The binder covers a largely helical surface of antibiotic biosynthesis monooxygenase, where small and hydrophobic side chains lie among charged ones and the helices are flanked by loops. It is an antibody Fv, numbered sequentially along each chain. Its residues are labelled heavy or light, and unlabelled residues belong to the target.

Target: MIVRIWRGWTTPANADAYEALLKGEVFPGIFAKRVDGFEAIELLRRDDGDEVEFTTLMWFRDLDAVKAFAGHDYEAAYVPVAARRILKRFDDRSRHHERRAREVPEQRETGKG

Starting binder: VH: EVQLQQSGAELVRPGALVKLSCKASGFTSTDYFIHWVKQRPEQGLELIGWIIAKYGVAIYDPKFQDKASITADTSSNTAYLQLSSLTSEDTAVYYCARSEGEFLKYWGQGTTLTVSS VL: DIKMTQSPSSMSASLGESVTITCKASRDINNALSWYQQKPWKSPKTLIYYANRLDDGVPSRFSGSGSGQDYSLTISSLESDDTATYYCLQFFRNDYTFGSGTKLELK

A model of the two together, with the target as the first chain:
Amino acid sequence: MIVRIWRGWTTPANADAYEALLKGEVFPGIFAKRVDGFEAIELLRRDDGDEVEFTTLMWFRDLDAVKAFAGHDYEAAYVPVAARRILKRFDDRSRHHERRAREVPEQRETGKG
Amino acid sequence: EVQLQQSGAELVRPGALVKLSCKASGFTSTDYFIHWVKQRPEQGLELIGWIIAKYGVAIYDPKFQDKASITADTSSNTAYLQLSSLTSEDTAVYYCARSEGEFLKYWGQGTTLTVSS
Amino acid sequence: DIKMTQSPSSMSASLGESVTITCKASRDINNALSWYQQKPWKSPKTLIYYANRLDDGVPSRFSGSGSGQDYSLTISSLESDDTATYYCLQFFRNDYTFGSGTKLELK
């Protein structure tokens, strides 16, 4: 599993509009591509006084899936014109990390067994 | 179902101002994105700009930055395109469209604007 | 600005034939391309999105293909109702550019 990480920052006044753009346009567009090996996207938000920070985490099976999504220059960030008009600043490049472990506490099954 | 109903045809003089409307219905969210598109018979289709209706955030193609003003009234689910300092080059059919996933998915019926002396 | 070259500008074909319309972008647009049908005096109707995804209610005789800079719309088993002008639209990064259109007439 590979995570593709990108960050963008808005003013507090623009934060809700930007979140709406992501959920209403950008994410549906990503899903509509139906890229083989794209597993999930998470949107994280942090209100930080003068700025609101948004982080997207996109999960891919492998680097080939990332390239299928983003092309050969796969580190280049996809930042639509509308986003550029709303964002105060943003990462020009997405960072990719290989997941080395995912540990989940085991839940004991009780009751139906 | 999503429906976009546009205002009727307009015949106006050069130099005038016109405001076209696009009433949206059939979606469950006020977070909708309305685009305006110009079509002249020999010039093809051109994007004018769009608006994130709930927040009043309008984005314009640079060619139309000084010609067009896009607004919305969420209480009536209506988006507006205002065109100023009209010339014969503004004679066209104007469409509104709602995007999903960044492509234009639903289209209004179009409004014919004729600028004539 | 991304330039779109659509061809041919017009064509004639017979019922039951297949036709192919092409659009070429001036750069890689990563499948951010849609196809529209417009009949006289009507608004455009969405056919294909993201290069090869058929929109709801569109007959399967319409198909899209391509990648990178080169994209095609194929209409198989032409019907009289297919008389229309067809447009591509690239929407890569919200930098919208329409093709010039292809007028299709049946013989």

All structures here are predicted, and every outcome is computed from their interfaces rather than measured.

## Mutant 1

With heavy Y55K and heavy E102N, the complex is predicted to form far less readily than with the starting design. Heavy Y55 originally rests on D16, A17 and A20, while heavy E102 hydrogen-bonds to E25 and Y78. The mutant has no reliable placement, so its contacts are unknown and neither replacement can be singled out.

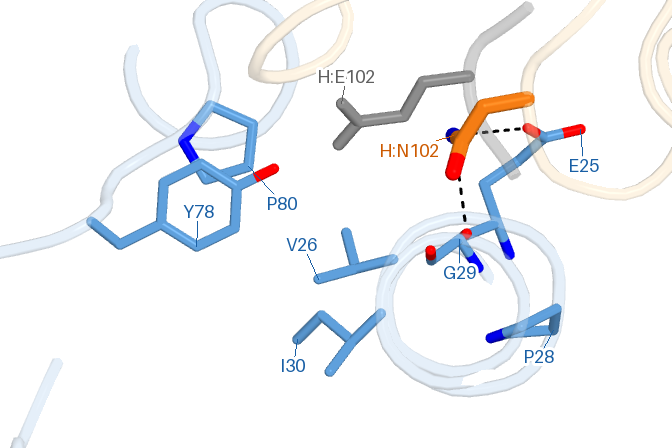
Heavy E102N near E25, V26 and Y78, with the old side chain gray, the new one orange and target residues blue. Only one of the repeated predictions is pictured each time, with dashes for its possible hydrogen bonds; the discussion ignores those that don't recur across predictions.

## Mutant 2

The mutant carrying heavy S99N, heavy G101S and light N94G is modelled as a much worse binder than the starting design. These replacements alter a hydrogen-bond partner of E25, enlarge a glycine skimming G24, E25, P28 and G29, and remove a side chain lying against P80. Crowding and lost packing are both plausible, but the docking is too uncertain to tell.

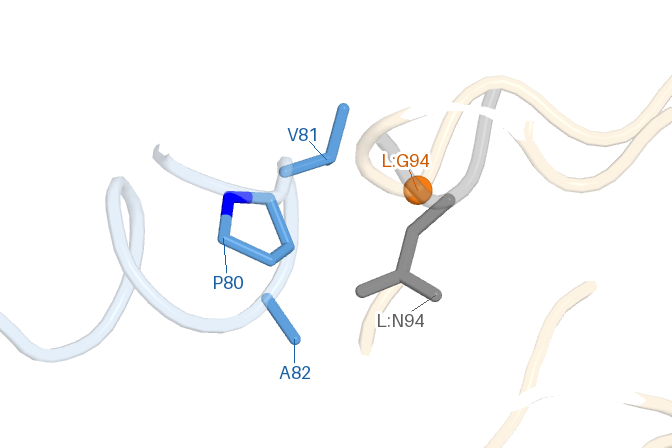
Light N94G laid onto the earlier design's pose, beside P80, V81 and A82.

## Mutant 3

Heavy I59E with light R53D likely gives a far poorer binder than the starting design. Heavy I59 lies against A82 and R85, and light R53 leans on R34 while hydrogen-bonding to the K33 backbone. Acids might seem suited to these basic neighbours, yet no dependable complex emerges. The original packing and backbone bond may matter more than opposite charges.

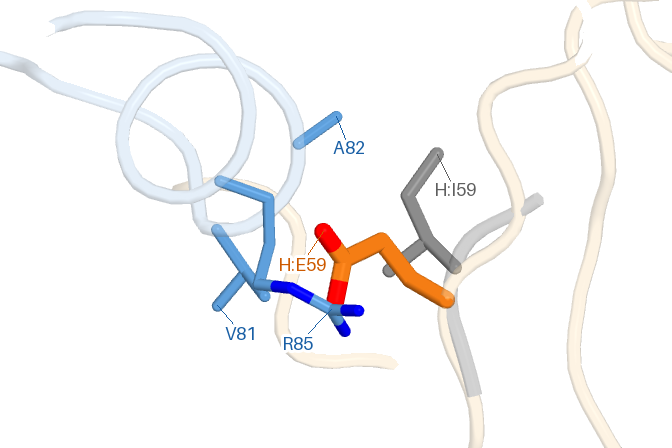
Heavy I59E laid onto the earlier design's pose, beside V81, A82 and R85.

## Mutant 4

The predicted affinity conferred by light Y50N and light F91L trails that of the starting design by a wide margin. The light Y50 ring covers G29, A32 and K33, a stretch that asparagine is probably too small to span. Light F91 has no lasting target contact but could support its loop. The mutant's orientation is unresolved, leaving either explanation open.

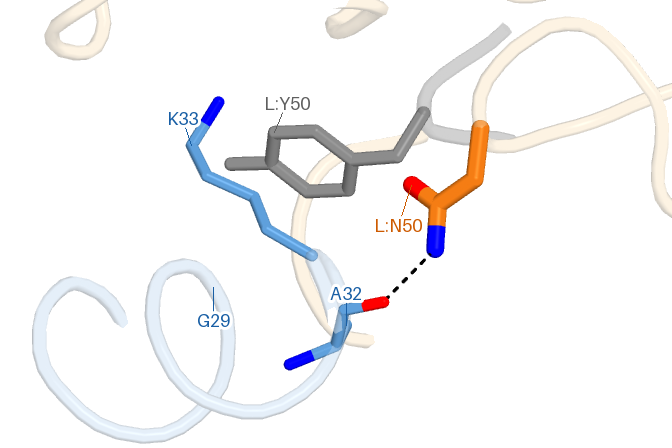
Light Y50N beside G29, A32 and K33.

## Mutant 5

Modelling suggests that, upon heavy F33I, heavy Y55F and heavy S99G, the binder loses much of its affinity and no longer docks convincingly. Heavy F33 originally sits against L21, G24 and E25. Heavy Y55F keeps the ring that meets D16, A17 and A20, whereas heavy S99G deletes the hydroxyl that bonds to E25. That deletion is a reasonable suspect, though it is not isolated.

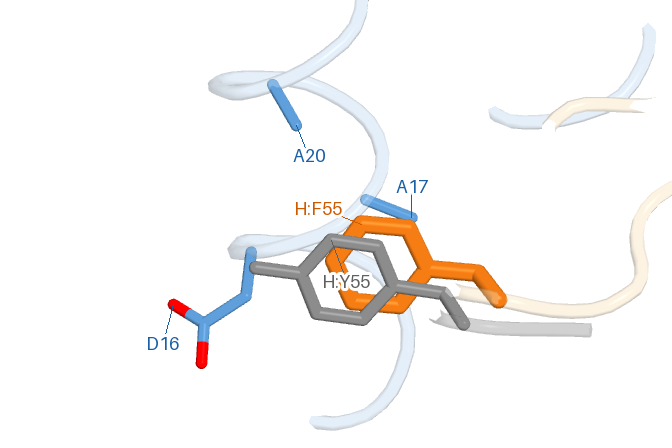
Heavy Y55F beside D16, A17 and A20.

## Mutant 6

Following heavy V57Y, heavy E102Q and light A32Y, the binder is expected to hold the target more tightly. Heavy Y57 keeps the valine's contact with I86 and adds a hydrogen bond to the R85 backbone. Heavy Q102 preserves the bonds to E25 and Y78 while removing a negative charge beside E25. Light Y32 reaches K33 and Y78, where alanine made no steady contact. Any of these could contribute, and all carry forward as the best design so far.

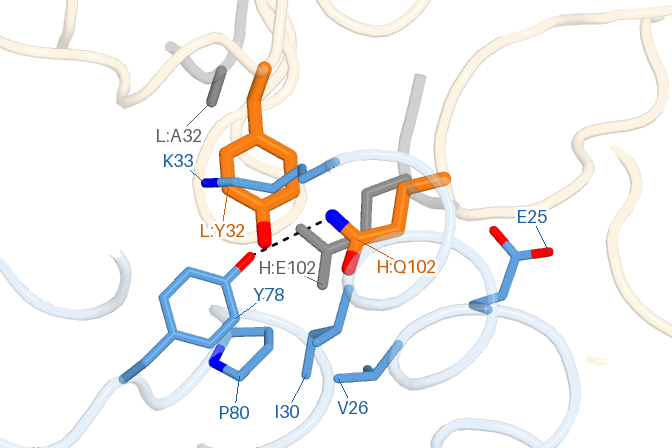
Heavy E102Q and light A32Y among E25, K33 and Y78.

## Mutant 7

With heavy I52Q, light Y32K and light N94H, the complex is predicted to form far less readily than with the best design so far. A lysine replaces the ring against K33 and Y78, possibly repelling K33. Heavy position 52 turns polar near A17, L21 and I86, and light position 94 grows beside P80. No trustworthy structure separates these effects.

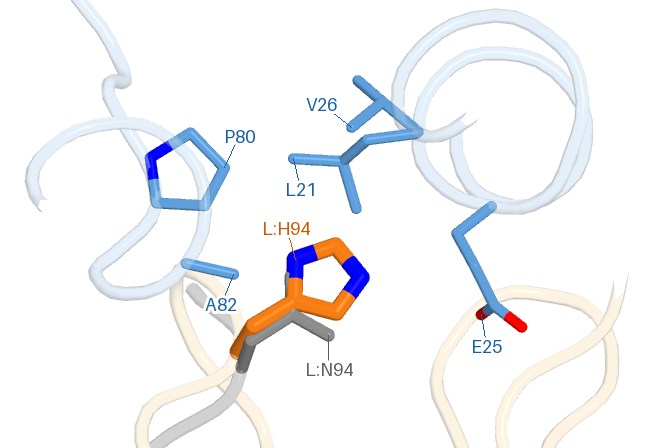
Light N94H near E25, P80 and A82.

## Mutant 8

The mutant carrying heavy E100R, heavy Q102N, light Y32L and light F92V is modelled as about as good a binder as the best design so far, and is not kept. Light L32 shifts to G29, and positions 32 and 92 of the light chain both leave Y78. Heavy R100 finds no stable partner. Heavy N102 gives up Y78 but hydrogen-bonds to E25 and the G29 backbone, and light Y96 also bonds to E25, perhaps offsetting the losses. Asparagine at heavy 102 is thus tolerable in this setting.

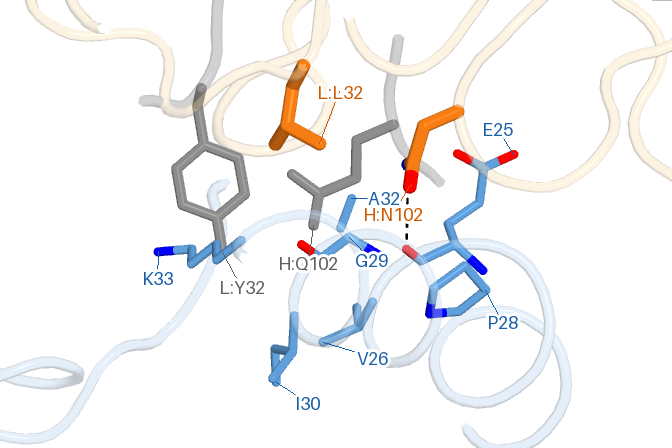
Heavy Q102N and light Y32L among E25, G29 and K33.

## Mutant 9

Heavy F33M, heavy I52T, heavy I59H and light R53H together likely give a far poorer binder than the best design so far. The heavy replacements reshape hydrophobic side chains facing L21, I86 and A82. Light H53 may be too short to repeat the arginine's bonds to the A32 and K33 backbone. The model cannot place this mutant with confidence, so the cause stays uncertain.

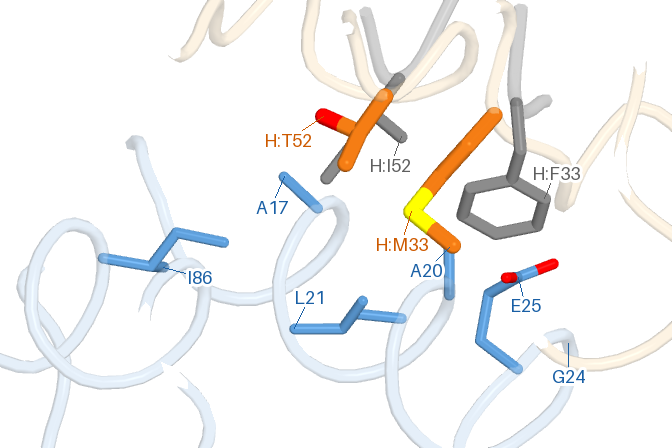
Heavy F33M and heavy I52T laid onto the earlier design's pose, near L21, E25 and I86.

## Mutant 10

The predicted affinity conferred by heavy Y57S and heavy G101E falls far below that of the best design so far. Serine probably cannot reach R85 and I86 as the tyrosine does. Glutamate brings bulk and negative charge to a spot close to E25 and P28. Both are plausible liabilities, although no credible binding geometry is available to check them.

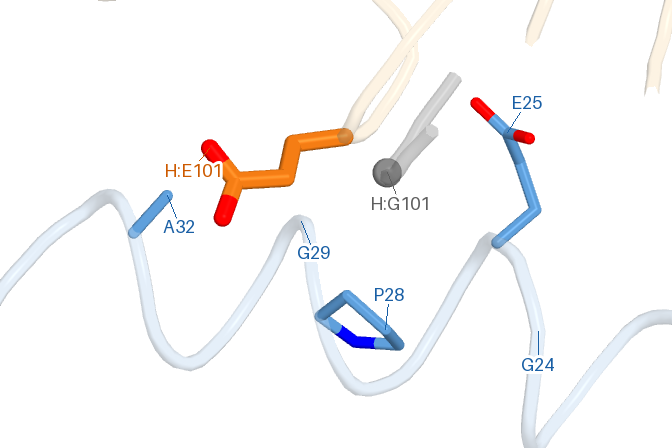
Heavy G101E near G24, E25, P28 and G29.

## Mutant 11

Modelling suggests that, upon heavy F33L and light Y32I, the binder loses much of its affinity and has no well-defined position on the target. Aromatic rings give way to smaller aliphatic groups, on the heavy side against L21, G24 and E25 and on the light side against K33 and Y78. Leucine is tolerated at light 32 in mutant 8, so losing that ring is an incomplete explanation.

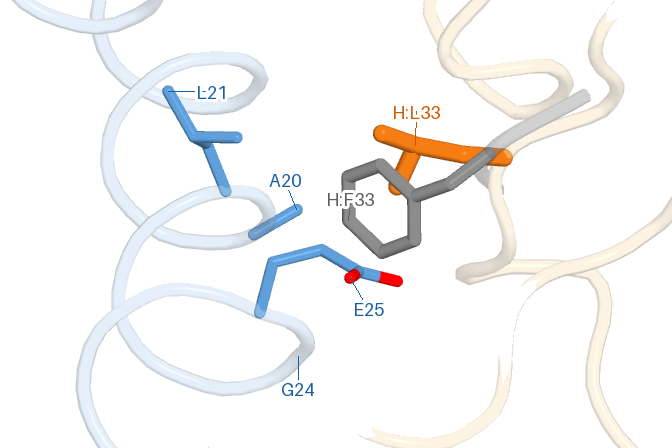
Heavy F33L beside A20, L21, G24 and E25.

## Mutant 12

Following heavy F33D and heavy I52V, the binder is expected to hold the target far less tightly than the best design so far. Aspartate puts an acid where the ring met hydrophobic L21 and acidic E25, while valine trims a side chain that only grazes A17, L21 and I86. The acid looks the likelier culprit, but the complex is too poorly determined to confirm this.

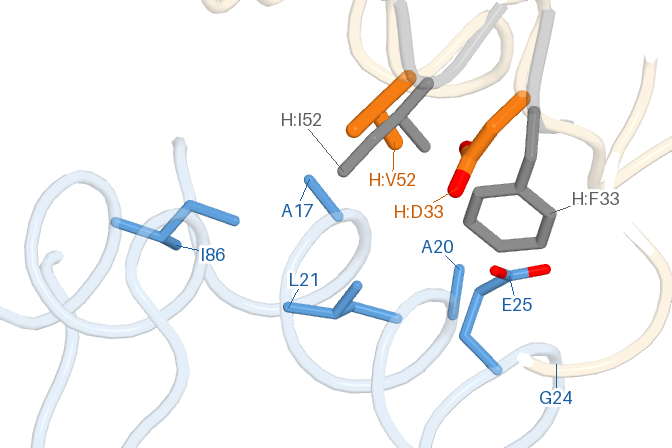
Heavy F33D and heavy I52V laid onto the earlier design's pose, near L21, E25 and I86.

## Mutant 13

With heavy Y32R and light Y32W, the complex is predicted to form about as readily as with the best design so far, which stays in place. Heavy position 32 has no persistent target contact as either residue. Light W32 keeps K33 and exchanges Y78 for G29 and I30, while light Y50 lets go of G29. The larger ring appears to redistribute packing with little net gain.

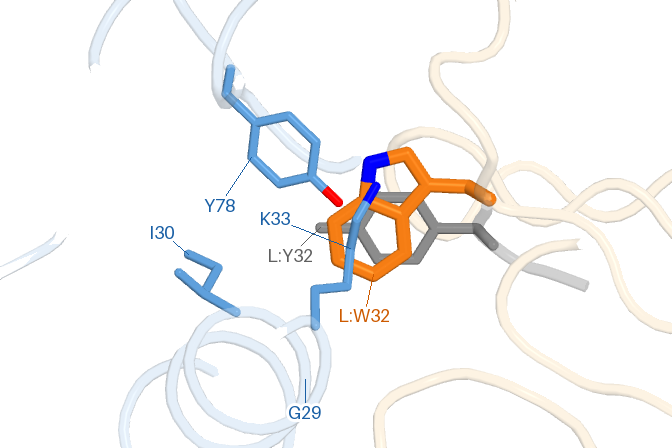
Light Y32W among G29, I30, K33 and Y78.

## Mutant 14

The mutant carrying heavy F33L, heavy E100Q, heavy G101A and light R93K is modelled as a far better binder, and becomes the best design so far. The heavy A101 methyl settles on P28, which glycine only brushed, and heavy Q100 removes another acid near E25. Light K93 keeps the main-chain bonds to Y78 and V81, though it remains near the like-charged R84.

Heavy L33 only skims L21 and E25. The heavy chain's contacts also shift: heavy W50 leaves L21 and gains V81, heavy I52 meets I86, and heavy Y55 leaves D16 and A20. Heavy F33L also occurs in mutant 11, so its effect cannot be judged apart from its companions, and no single replacement earns the credit.

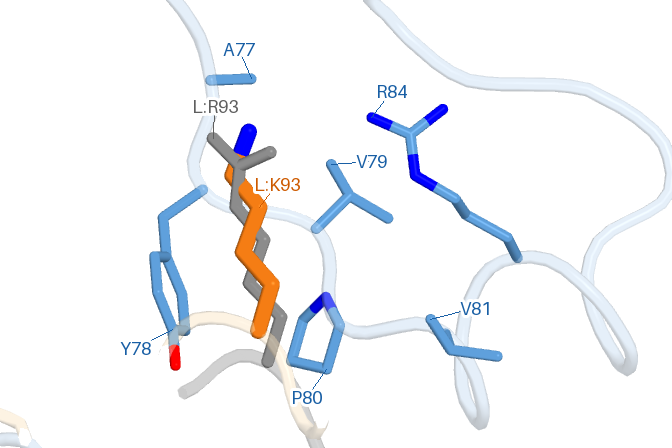
Light R93K beside Y78, P80, V81 and R84.

## Mutant 15

Heavy Y32S with heavy Y55Q likely gives a better binder, and both are kept in the new best design so far. Heavy Y55, by now lying on N14 and I86, becomes a glutamine that hydrogen-bonds to N14 and touches A17 and I86. Heavy S32, like the tyrosine before it, hardly meets E25. Elsewhere, light N94 gains bonds to the V81 and A82 backbone, and light K93 is no longer close to R84. The benefit may therefore come partly from a reseating of the interface.

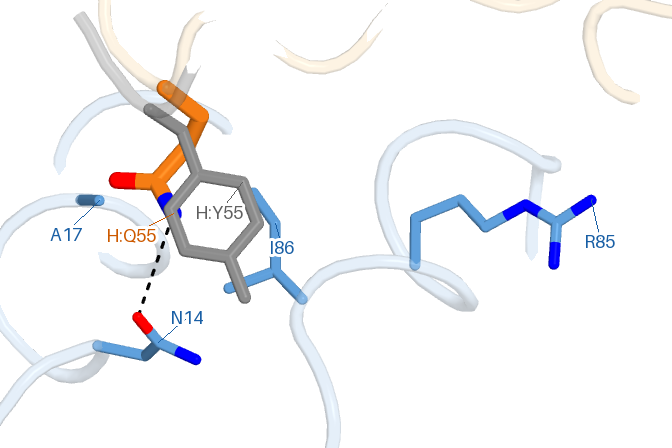
Heavy Y55Q among N14, A17, R85 and I86.

## Mutant 16

The predicted affinity conferred by heavy G56N, heavy Y57F, heavy Q102M and light K93Q trails that of the best design so far by a wide margin. Heavy M102 adds packing on E25 and G29 but loses the hydrogen bond to Y78. Light Q93 bonds to R84 yet also loses its bond to Y78. Heavy F57 moves from R85 to N14, A17 and I86, and heavy N56 stays off the target. The new contacts apparently fail to compensate for those lost, notably at Y78.

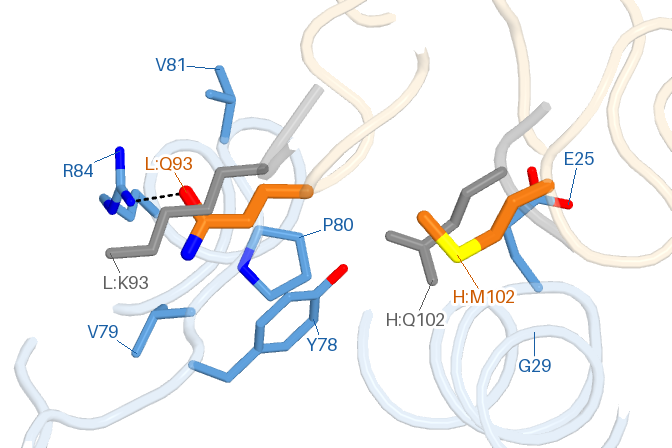
Light K93Q and heavy Q102M among E25, G29, Y78, V81 and R84.

## Mutant 17

Modelling suggests that, upon light R53V and light K93R, the binder loses affinity relative to the best design so far. Light V53 still touches R34 and removes the like-charge pairing there, but forfeits the hydrogen bond to the A32 backbone. Light R93 keeps the lysine's contacts while again bringing positive charge near R84. Either change could account for the decline.

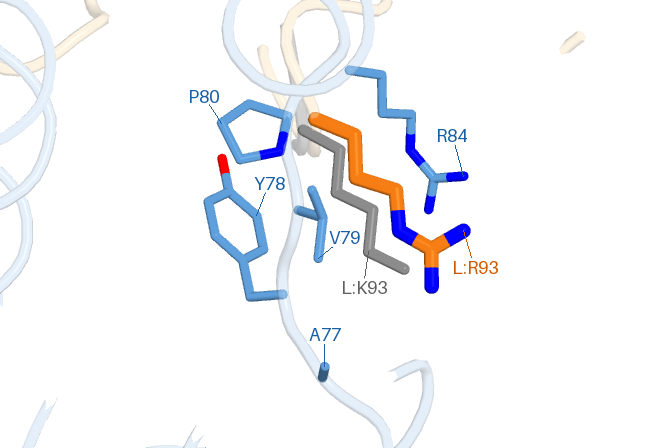
Light K93R beside Y78, P80 and R84.

## The final design and its interface

Mutant 15 is the best overall, with a confidently modelled interface and a predicted affinity far above that of the starting design. It carries heavy Y32S, F33L, Y55Q, V57Y, E100Q, G101A and E102Q, together with light A32Y and R93K.

Final binder: VH: EVQLQQSGAELVRPGALVKLSCKASGFTSTDSLIHWVKQRPEQGLELIGWIIAKQGYAIYDPKFQDKASITADTSSNTAYLQLSSLTSEDTAVYYCARSQAQFLKYWGQGTTLTVSS VL: DIKMTQSPSSMSASLGESVTITCKASRDINNYLSWYQQKPWKSPKTLIYYANRLDDGVPSRFSGSGSGQDYSLTISSLESDDTATYYCLQFFKNDYTFGSGTKLELK

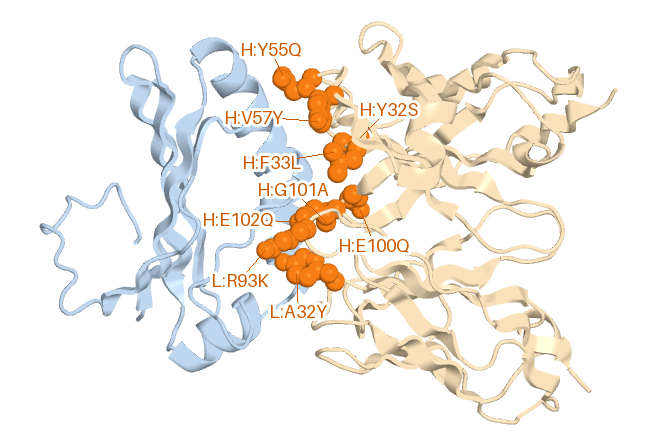
The whole final complex, with the target pale blue, the binder pale orange and side chains that differ from the start as orange spheres.

The predictions favor neutral hydrogen-bonding groups around E25 and Y78, supplied by heavy S99 and Q102, with a small alanine at heavy 101 against P28. They favor aromatic rings at light 32, 50 and 92 across G29, A32, K33 and Y78, although light 32 and 92 accept some alternatives. Hydrophobic heavy L33, W50, I52 and I59 cover V81, A82 and I86, bordered by heavy Y57 on R85 and a polar heavy Q55 at N14. Light R53, K93 and N94 hydrogen-bond to the target's backbone, and light 53 appears best left as arginine despite neighbouring R34.

The predictions argue against acids at heavy 33 or 101, a lysine at light 32, a small residue at light 50, and giving up the hydrogen bonds to Y78 without compensation. Since every mutant combines replacements, these preferences remain inferences.